# Side-chain changes at a nanobody interface with a DUF6894 protein

The target is a DUF6894 domain-containing protein from Methylobacterium: MPCFFFDIRDGHLIVDDVGSEFPNVHAARNAAIKVLPDVAREQIGAGESREVSVLMRDEAGRNLFTATLNLTCRWLVDTA

The starting binder is a nanobody (VHH): QLQLVETGGGLVKPGGSLRLSCVVSGFYFRISNLAWVRQAPGKELEWVSSIIVYDGTTYYEDSVKGRFTISTDNAKNTLYLQMSSLKPEDTAVYYCARWSKRDDDFELFHWGQGTQVTVSS

Predicted structure:
Amino acid sequence: MPCFFFDIRDGHLIVDDVGSEFPNVHAARNAAIKVLPDVAREQIGAGESREVSVLMRDEAGRNLFTATLNLTCRWLVDTA
Amino acid sequence: QLQLVETGGGLVKPGGSLRLSCVVSGFYFRISNLAWVRQAPGKELEWVSSIIVYDGTTYYEDSVKGRFTISTDNAKNTLYLQMSSLKPEDTAVYYCARWSKRDDDFELFHWGQGTQVTVSS
Repeated sequence: MPCFFFDIRDGHLIVDDVGSEFPNVHAARNAAIKVLPDVAREQIGAGESREVSVLMRDEAGRNLFTATLNLTCRWLVDTA
Repeated sequence: QLQLVETGGGLVKPGGSLRLSCVVSGFYFRISNLAWVRQAPGKELEWVSSIIVYDGTTYYEDSVKGRFTISTDNAKNTLYLQMSSLKPEDTAVYYCARWSKRDDDFELFHWGQGTQVTVSS
């Protein structure tokens, strides 16, 4: 089974130097997409806009796939 | 920072049961391959059970098949080892670990501090 590497950015970079085996690139891509809600859930912040991304690489270090999840927050009333 | 924290160990009589837990943080659980390994006093590290978290595929060392069950709770980033019919030879420090395949071999990359399981009368 091919091996893929997943770097995650959520304000800081987490580099994957271990990797994980998947049956094919499509299974790995689907797993990468599913990671983003998990990262967002763990990074519950106080009302600020957030961006979380994943970069999927192959064993040769080639960048294959990226996905980004954005949260945009805005007060519609004056809170000052 | 990847952290794996094992809990649930203790003293149990032969034939008893325990459930070990491993909470994984600092790396995302869903894209991981995880394992339980153990080390008895004065012995080498021994592989016990493995799971591919993505699809739930499990593997067991022959001496624990039918007695131990590996599982996950993806919502809690937690790996479990349900142990039953425990024997004195199961006495060891148990570690959870991340694994990956290298050149047709399985390699372990990270593990926690471990949790002691003692099976004795």

The site has a hydrophobic patch and a polar stretch. The binder's CDR1 and CDR2 loops cover the patch, where target strand residues Phe6, Ile8 and Phe22 meet helical Ala27, Ala31, Val35 and Val39. CDR3 follows the stretch from target Asp16 to Glu21, which offers acidic side chains and exposed backbone.

All structures and outcomes here are computed, not measured. Numbering is sequential along each chain rather than by an antibody scheme. Every change is made in the binder, and each design is built on and compared with the running best.

## Design 1

With Arg98→Lys, the binder is predicted to bind the target less avidly. Lysine keeps the contacts with target Val18, Gly19 and Ser20 but loses the salt bridge to Asp16. Positive charge alone seems insufficient without arginine's reach and branched tip.

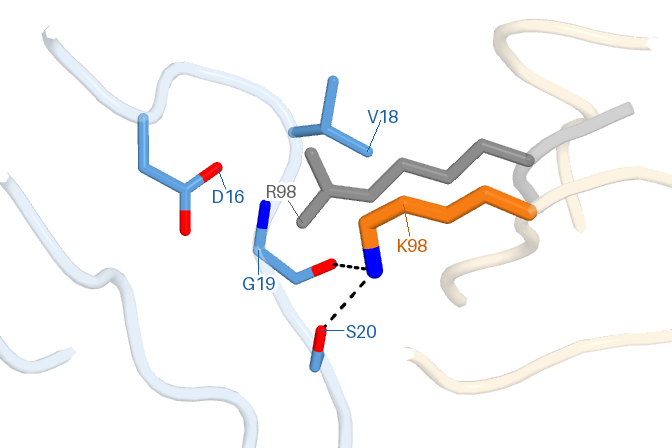
Arg98→Lys near target Asp16, Val18, Gly19 and Ser20, with the old side chain gray, the new one orange and target residues blue. The close-ups each come from a single predicted structure, whose polar contacts are dashed; a bond that most other predictions lack is treated as absent in the text.

## Design 2

In the computational screen, Phe27→Gln, Tyr28→Trp, Ser32→Glu and Tyr54→Glu together greatly weaken binding. No reliable complex emerges. Binder Tyr54 previously lay against target Phe22, Ala27 and Ala31, a nonpolar surface that probably suits glutamate poorly, though no change is isolated.

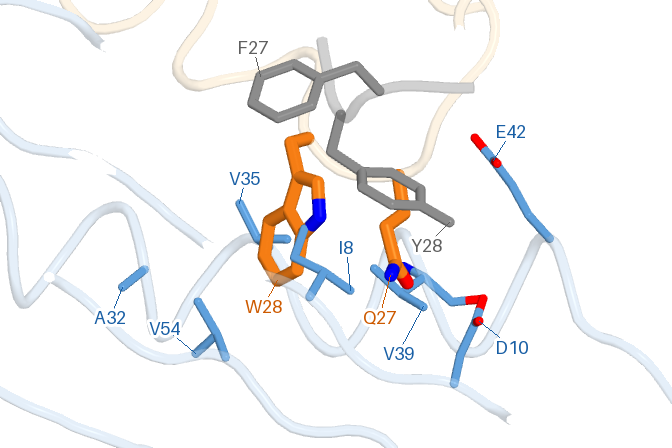
Tyr28→Trp and Phe27→Gln, laid onto the earlier pose, near target Ile8, Val35 and Val39.

## Design 3

Due to Phe27→Ile, Arg30→Asn and Arg98→Lys, the predicted interaction is severely undermined. The binder's placement becomes uncertain. The two arginines supplied salt bridges to target Asp38 and Asp16, and the other changes may compound the cost already seen with Lys98.

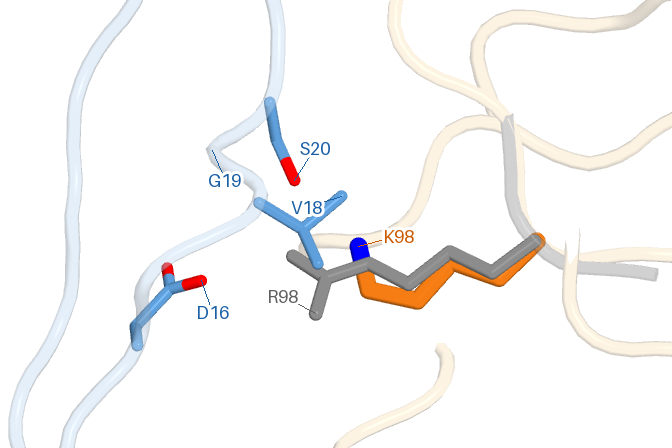
Arg98→Lys beside target Asp16, Val18, Gly19 and Ser20.

## Design 4

When it comes to Ile31→Leu, modelled binding stays about where it was. The similarly sized leucine still rests on target Phe6, Ala31 and Val35 and keeps the backbone hydrogen bond to Ser20. The change is not kept.

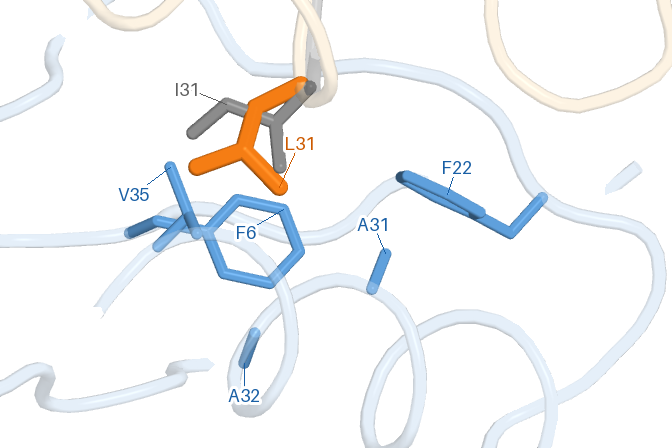
Ile31→Leu among target Phe6, Phe22, Ala31 and Val35.

## Design 5

With Arg30→Ser, Ile31→Arg, Ser32→Glu and Lys101→Pro installed, the nanobody is expected to prove a far inferior binder. Its docking is unresolved. Plausibly, Arg31 pushes charge into the hydrophobic patch, while Pro101, lacking an amide hydrogen, disrupts the backbone bond to target Glu21.

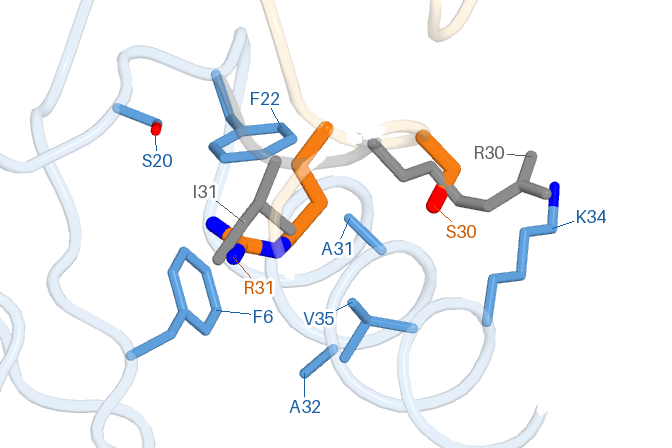
Ile31→Arg and Arg30→Ser near target Phe6, Ala31, Lys34 and Val35.

## Design 6

With Phe27→Glu, Ser100→His and Arg102→Asn, the binder is predicted to bind far less avidly. It finds no dependable orientation. Binder Ser100 and Arg102 previously hydrogen-bonded to the target backbone at Gly19 and Val18, a close approach that histidine may obstruct.

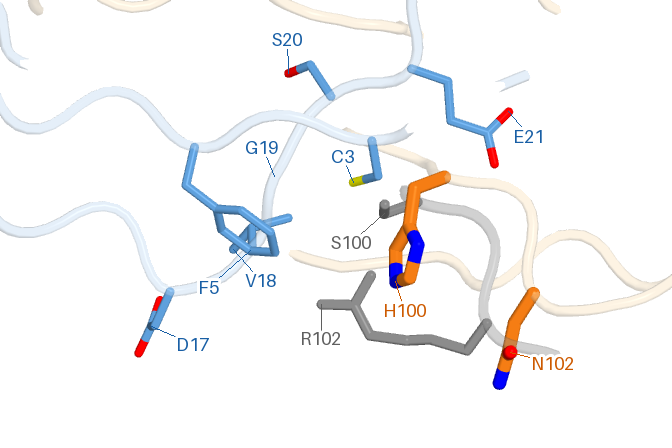
Ser100→His and Arg102→Asn along target Asp17 to Glu21.

## Design 7

The screen predicts that Asn33→Lys weakens binding. Asparagine hydrogen-bonds to target Glu21, whereas the lysine variant cannot be placed with confidence. Although its charge complements glutamate, lysine may be too long for this spot.

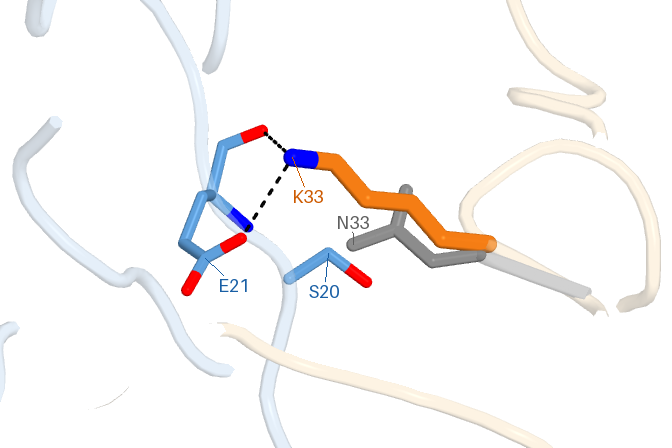
Asn33→Lys beside target Ser20 and Glu21.

## Design 8

Due to Tyr28→Pro, the modelled interaction is reinforced. Proline keeps contact with target Ile8 and Val35 but gives up Val39. Elsewhere, binder Ile31 reaches target Phe22, and binder Arg102 gains a hydrogen bond to the backbone of target Asp17. The compact, rigid ring may help CDR1 settle onto the patch. This design becomes the running best.

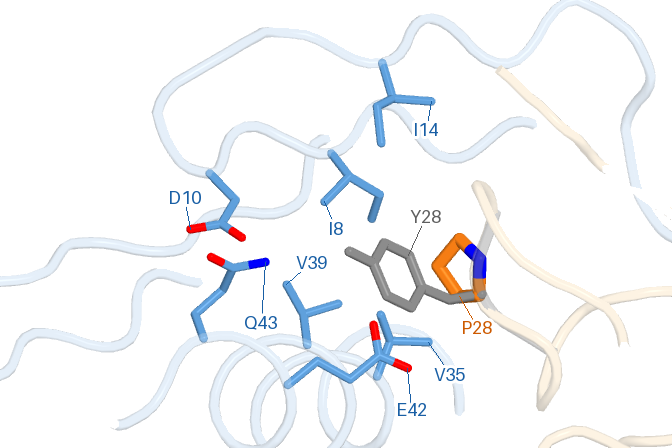
Tyr28→Pro near target Ile8, Val35 and Val39.

## Design 9

For Asn33→Glu, Lys101→Arg and Phe109→Gly, predicted binding gets worse. Binder positions 33 and 101 both lose their bonds to target Glu21, while Gly109 and Ser100 lose hold of target Val18. Repulsion between the new glutamate and target Glu21 may contribute, as may removal of the phenyl ring.

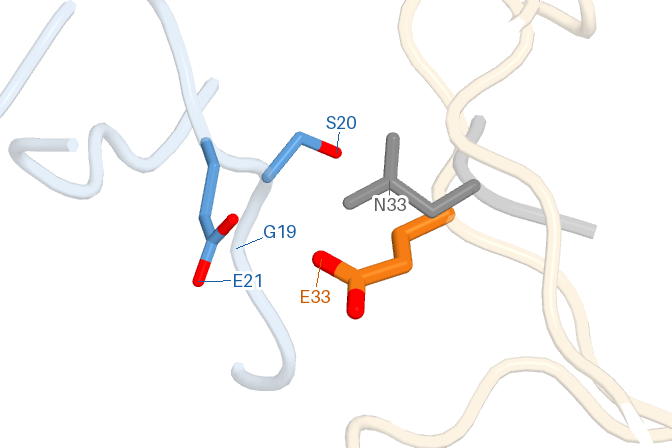
Asn33→Glu beside target Gly19, Ser20 and Glu21.

## Design 10

With Ser32→Asn, Ile52→His, Tyr54→Leu and Ser100→Phe installed, a much poorer binder is expected. No trustworthy arrangement results. Binder Ser100 had hydrogen-bonded to target Glu21 and the backbone of Val18 and Gly19, a role for which bulky, nonpolar phenylalanine seems ill suited.

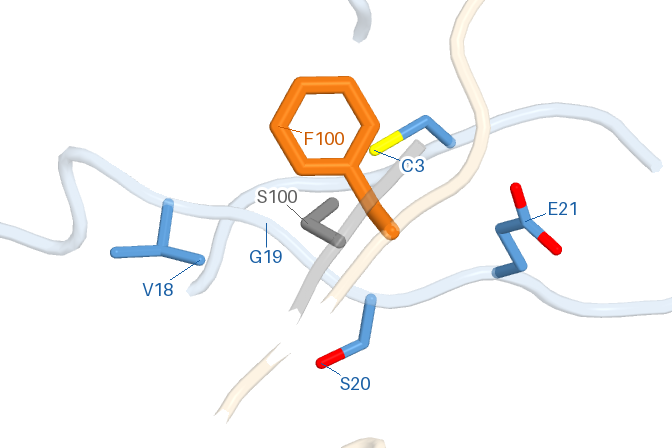
Ser100→Phe near target Cys3 and Val18 to Glu21.

## Design 11

With Gly26→Phe, Tyr54→Leu and Arg102→Ile, the binder is predicted to hold the target far less tightly. Leu54 preserves contact with target Phe22 and Ala31, but Ile102 loses the hydrogen bonds to the target backbone at Asp17 and Val18. Binder Asn33, Asn77 and Ser100 also lose hydrogen bonds, suggesting that the damage is mainly to polar contacts.

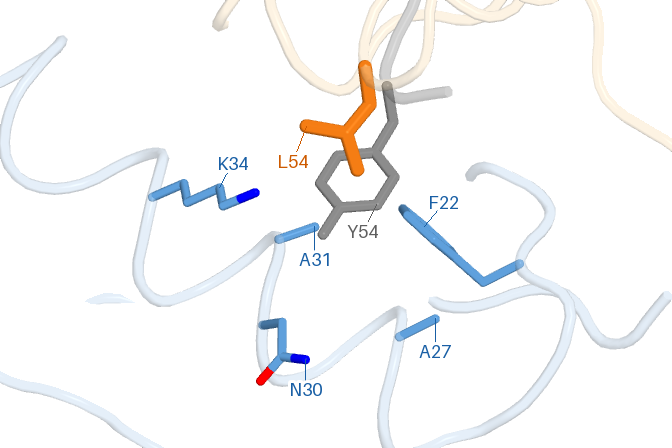
Tyr54→Leu near target Phe22, Ala27 and Ala31.

## Design 12

In the computational screen, Arg98→Gly, Arg102→Gln and Phe109→Ile sharply weaken binding. The complex is too uncertain to interpret. All three original residues gripped the target between Asp16 and Val18, so the combination probably strips CDR3 of much of its anchorage.

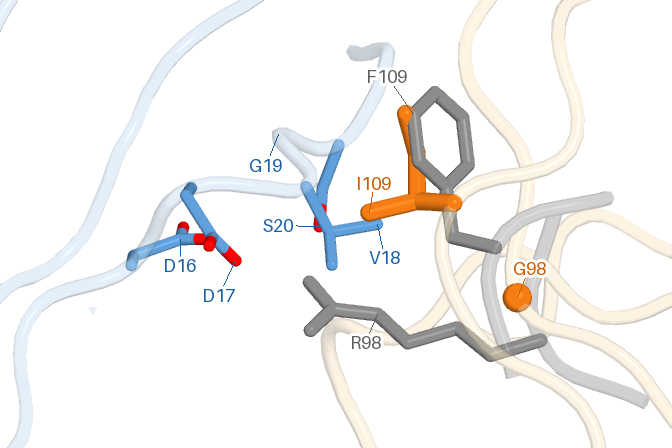
Arg98→Gly and Phe109→Ile along target Asp16 to Ser20.

## Design 13

After Ile31→Leu, now alongside Pro28, the predicted interaction is essentially undisturbed. Leucine retains target Phe6, Ala31 and Val35 but loses Phe22. Binder Arg30 leaves target Lys34, while binder Arg98 gains a hydrogen bond to target Ser20. Design 8 remains the running best.

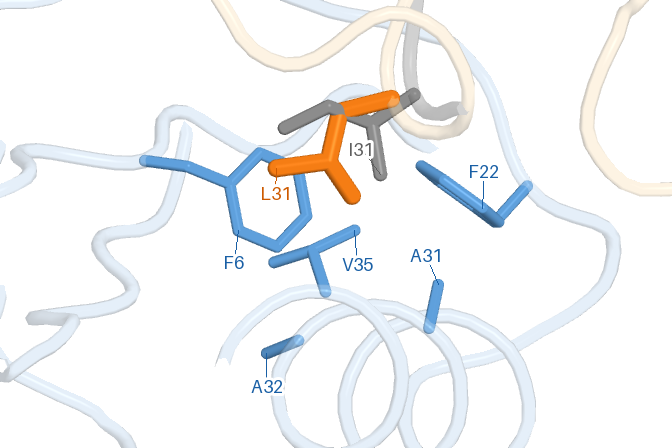
Ile31→Leu beside target Phe6, Phe22, Ala31 and Val35.

## Design 14

When it comes to Arg30→Glu, Ile52→Thr, Arg98→Tyr and Phe109→Tyr, computed binding gets much worse. The binder has no well-defined position. Both arginines that paired with target Asp38 and Asp16 are gone, and binder Glu30 may repel the former.

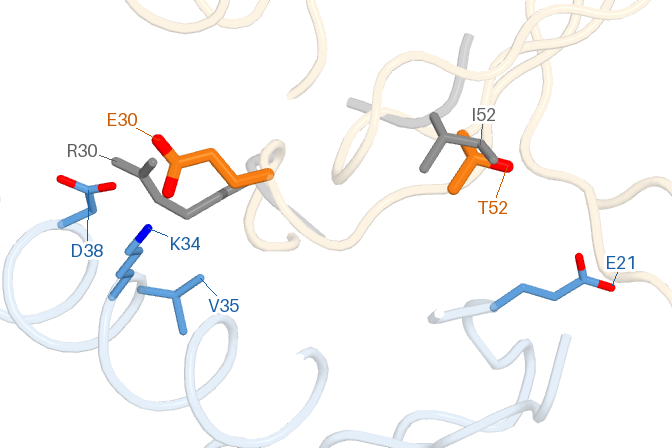
Arg30→Glu and Ile52→Thr near target Glu21, Lys34, Val35 and Asp38.

## Design 15

With Ser100→Tyr installed, the nanobody is expected to be a far inferior binder. Tyrosine merely grazes target Val18 and makes none of serine's hydrogen bonds. Binder Asn33 also releases target Glu21, and binder Arg102 releases the target backbone. The large ring probably wedges CDR3 away, consistent with the histidine and phenylalanine designs.

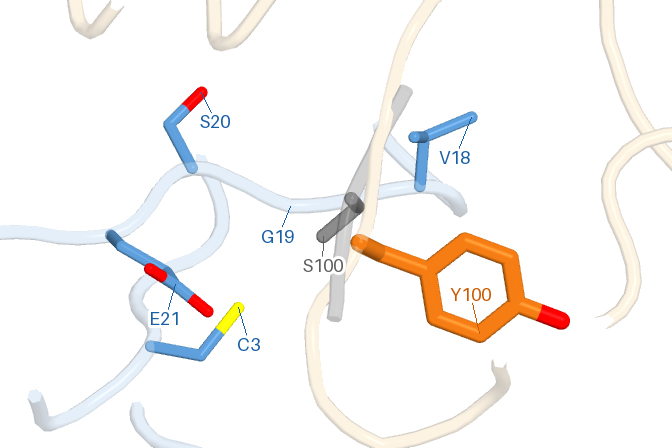
Ser100→Tyr near target Cys3 and Val18 to Glu21.

## Design 16

With Arg98→Ser, the modelled binder holds the target less avidly. Serine loses the salt bridge to target Asp16 and scarcely reaches Val18. New contacts, including binder His110 with target Asp17, apparently do not compensate. As with lysine, the missing bridge is a likely cause.

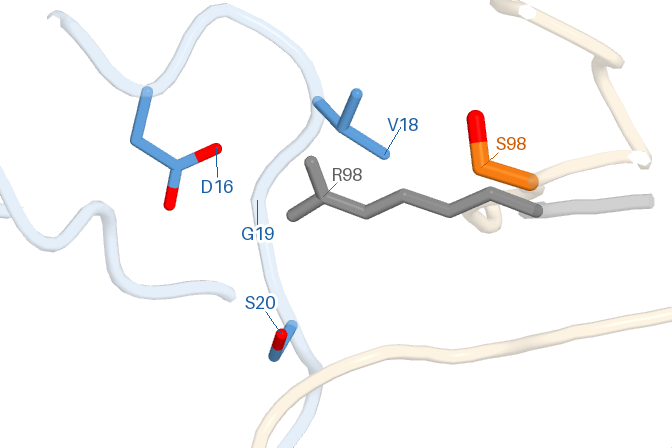
Arg98→Ser beside target Asp16, Val18, Gly19 and Ser20.

## Design 17

Together, Arg30→Gly, Ile31→Leu, Ile52→Leu and Tyr54→Phe are predicted to strengthen binding. Gly30 gives up the salt bridge to target Asp38, which therefore appears dispensable. Phe54 keeps target Phe22 and trades Ala31 for Pro23, while binder Leu52 only brushes target Met1. Binder Pro28 now reaches target Val39, and binder Arg98 bonds to target Ser20.

Leu31 was neutral alone, so the gain probably involves the other changes, perhaps through better seating on the hydrophobic patch. All four are carried forward.

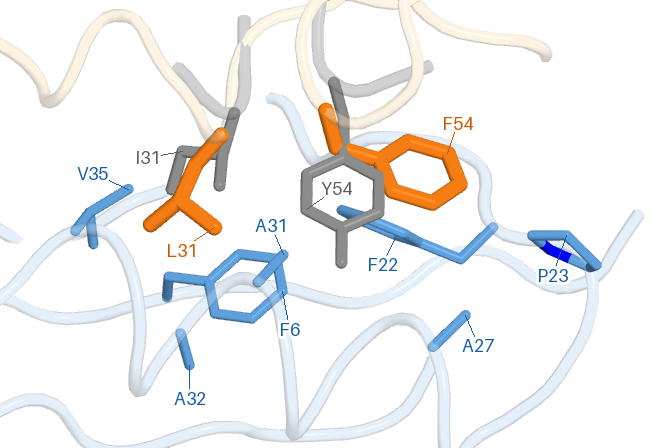
Ile31→Leu and Tyr54→Phe near target Phe6, Phe22, Pro23 and Val35.

## Design 18

After Phe109→Tyr, the computed interaction is about as strong as before. Tyrosine leaves target Val18, where binder His110 takes over. Binder Ser100 and Lys101 lose hydrogen bonds to the polar stretch, so the contacts do not fully explain the tie. The change is not kept.

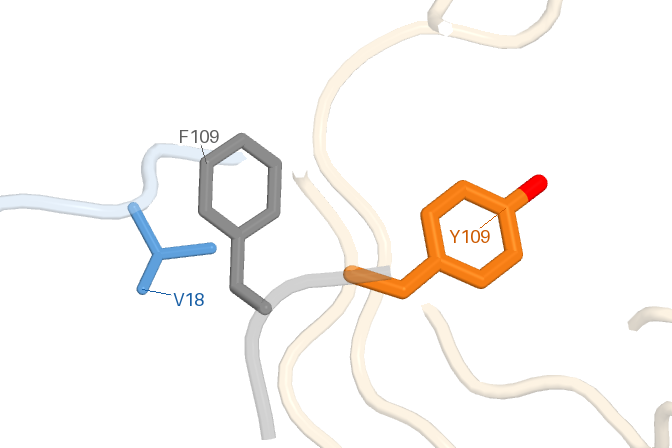
Phe109→Tyr beside target Val18.

## Design 19

When it comes to Ser32→Leu, Lys101→Arg and Asp103→Gly, predicted binding gets better. Lysine's backbone hydrogen bond to target Glu21 gives way to a salt bridge, and arginine also bonds to the backbone of target Met1. Binder Phe27 and Trp99 gain contacts with target Ile14 and Glu21, respectively, while binder Leu32 and Gly103 make little or no contact.

Arg101 is a plausible contributor, but it is not isolated here and made no lasting contact in design 9. Removing binder Asp103 may also ease repulsion from the acidic stretch. All three changes are kept.

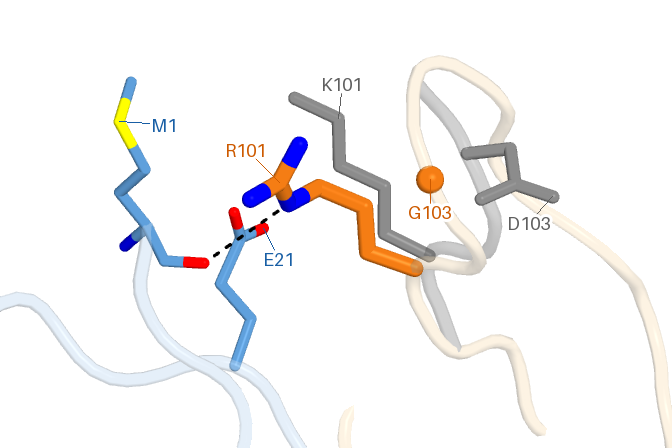
Lys101→Arg and Asp103→Gly with target Met1 and Glu21.

## What the target favors

Design 19 is the overall best, combining the changes of designs 8, 17 and 19, and is predicted to bind far better than the start: QLQLVETGGGLVKPGGSLRLSCVVSGFPFGLLNLAWVRQAPGKELEWVSSILVFDGTTYYEDSVKGRFTISTDNAKNTLYLQMSSLKPEDTAVYYCARWSRRGDDFELFHWGQGTQVTVSS

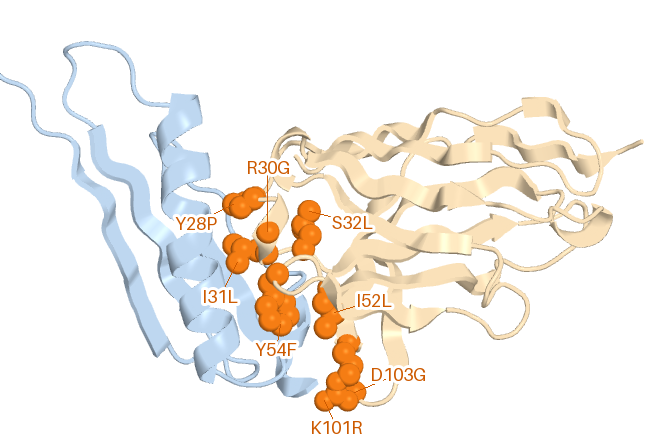
The final complex, with the target pale blue, the binder pale orange and side chains that differ from the start as orange spheres.

On the hydrophobic patch, the predictions favor nonpolar binder residues: proline at 28 against target Ile8, Val35 and Val39, leucine or isoleucine at 31 against target Phe6, Ala31 and Val35, and probably an aromatic ring at 54 against target Phe22.

Along the polar stretch, they favor binder Arg98 for the salt bridge to target Asp16, with small Ser100 and long Arg102 hydrogen-bonding to the target backbone. Binder Asn33 and, less certainly, Arg101 suit target Glu21, while binder position 109 accepts phenylalanine or tyrosine.

The clearest things to avoid in the binder are bulk at 100, shorter side chains at 98 and lysine at 33. Combined changes also argue, more tentatively, against charge on the hydrophobic patch, acidic residues facing the target's carboxylates, and replacing binder Arg102.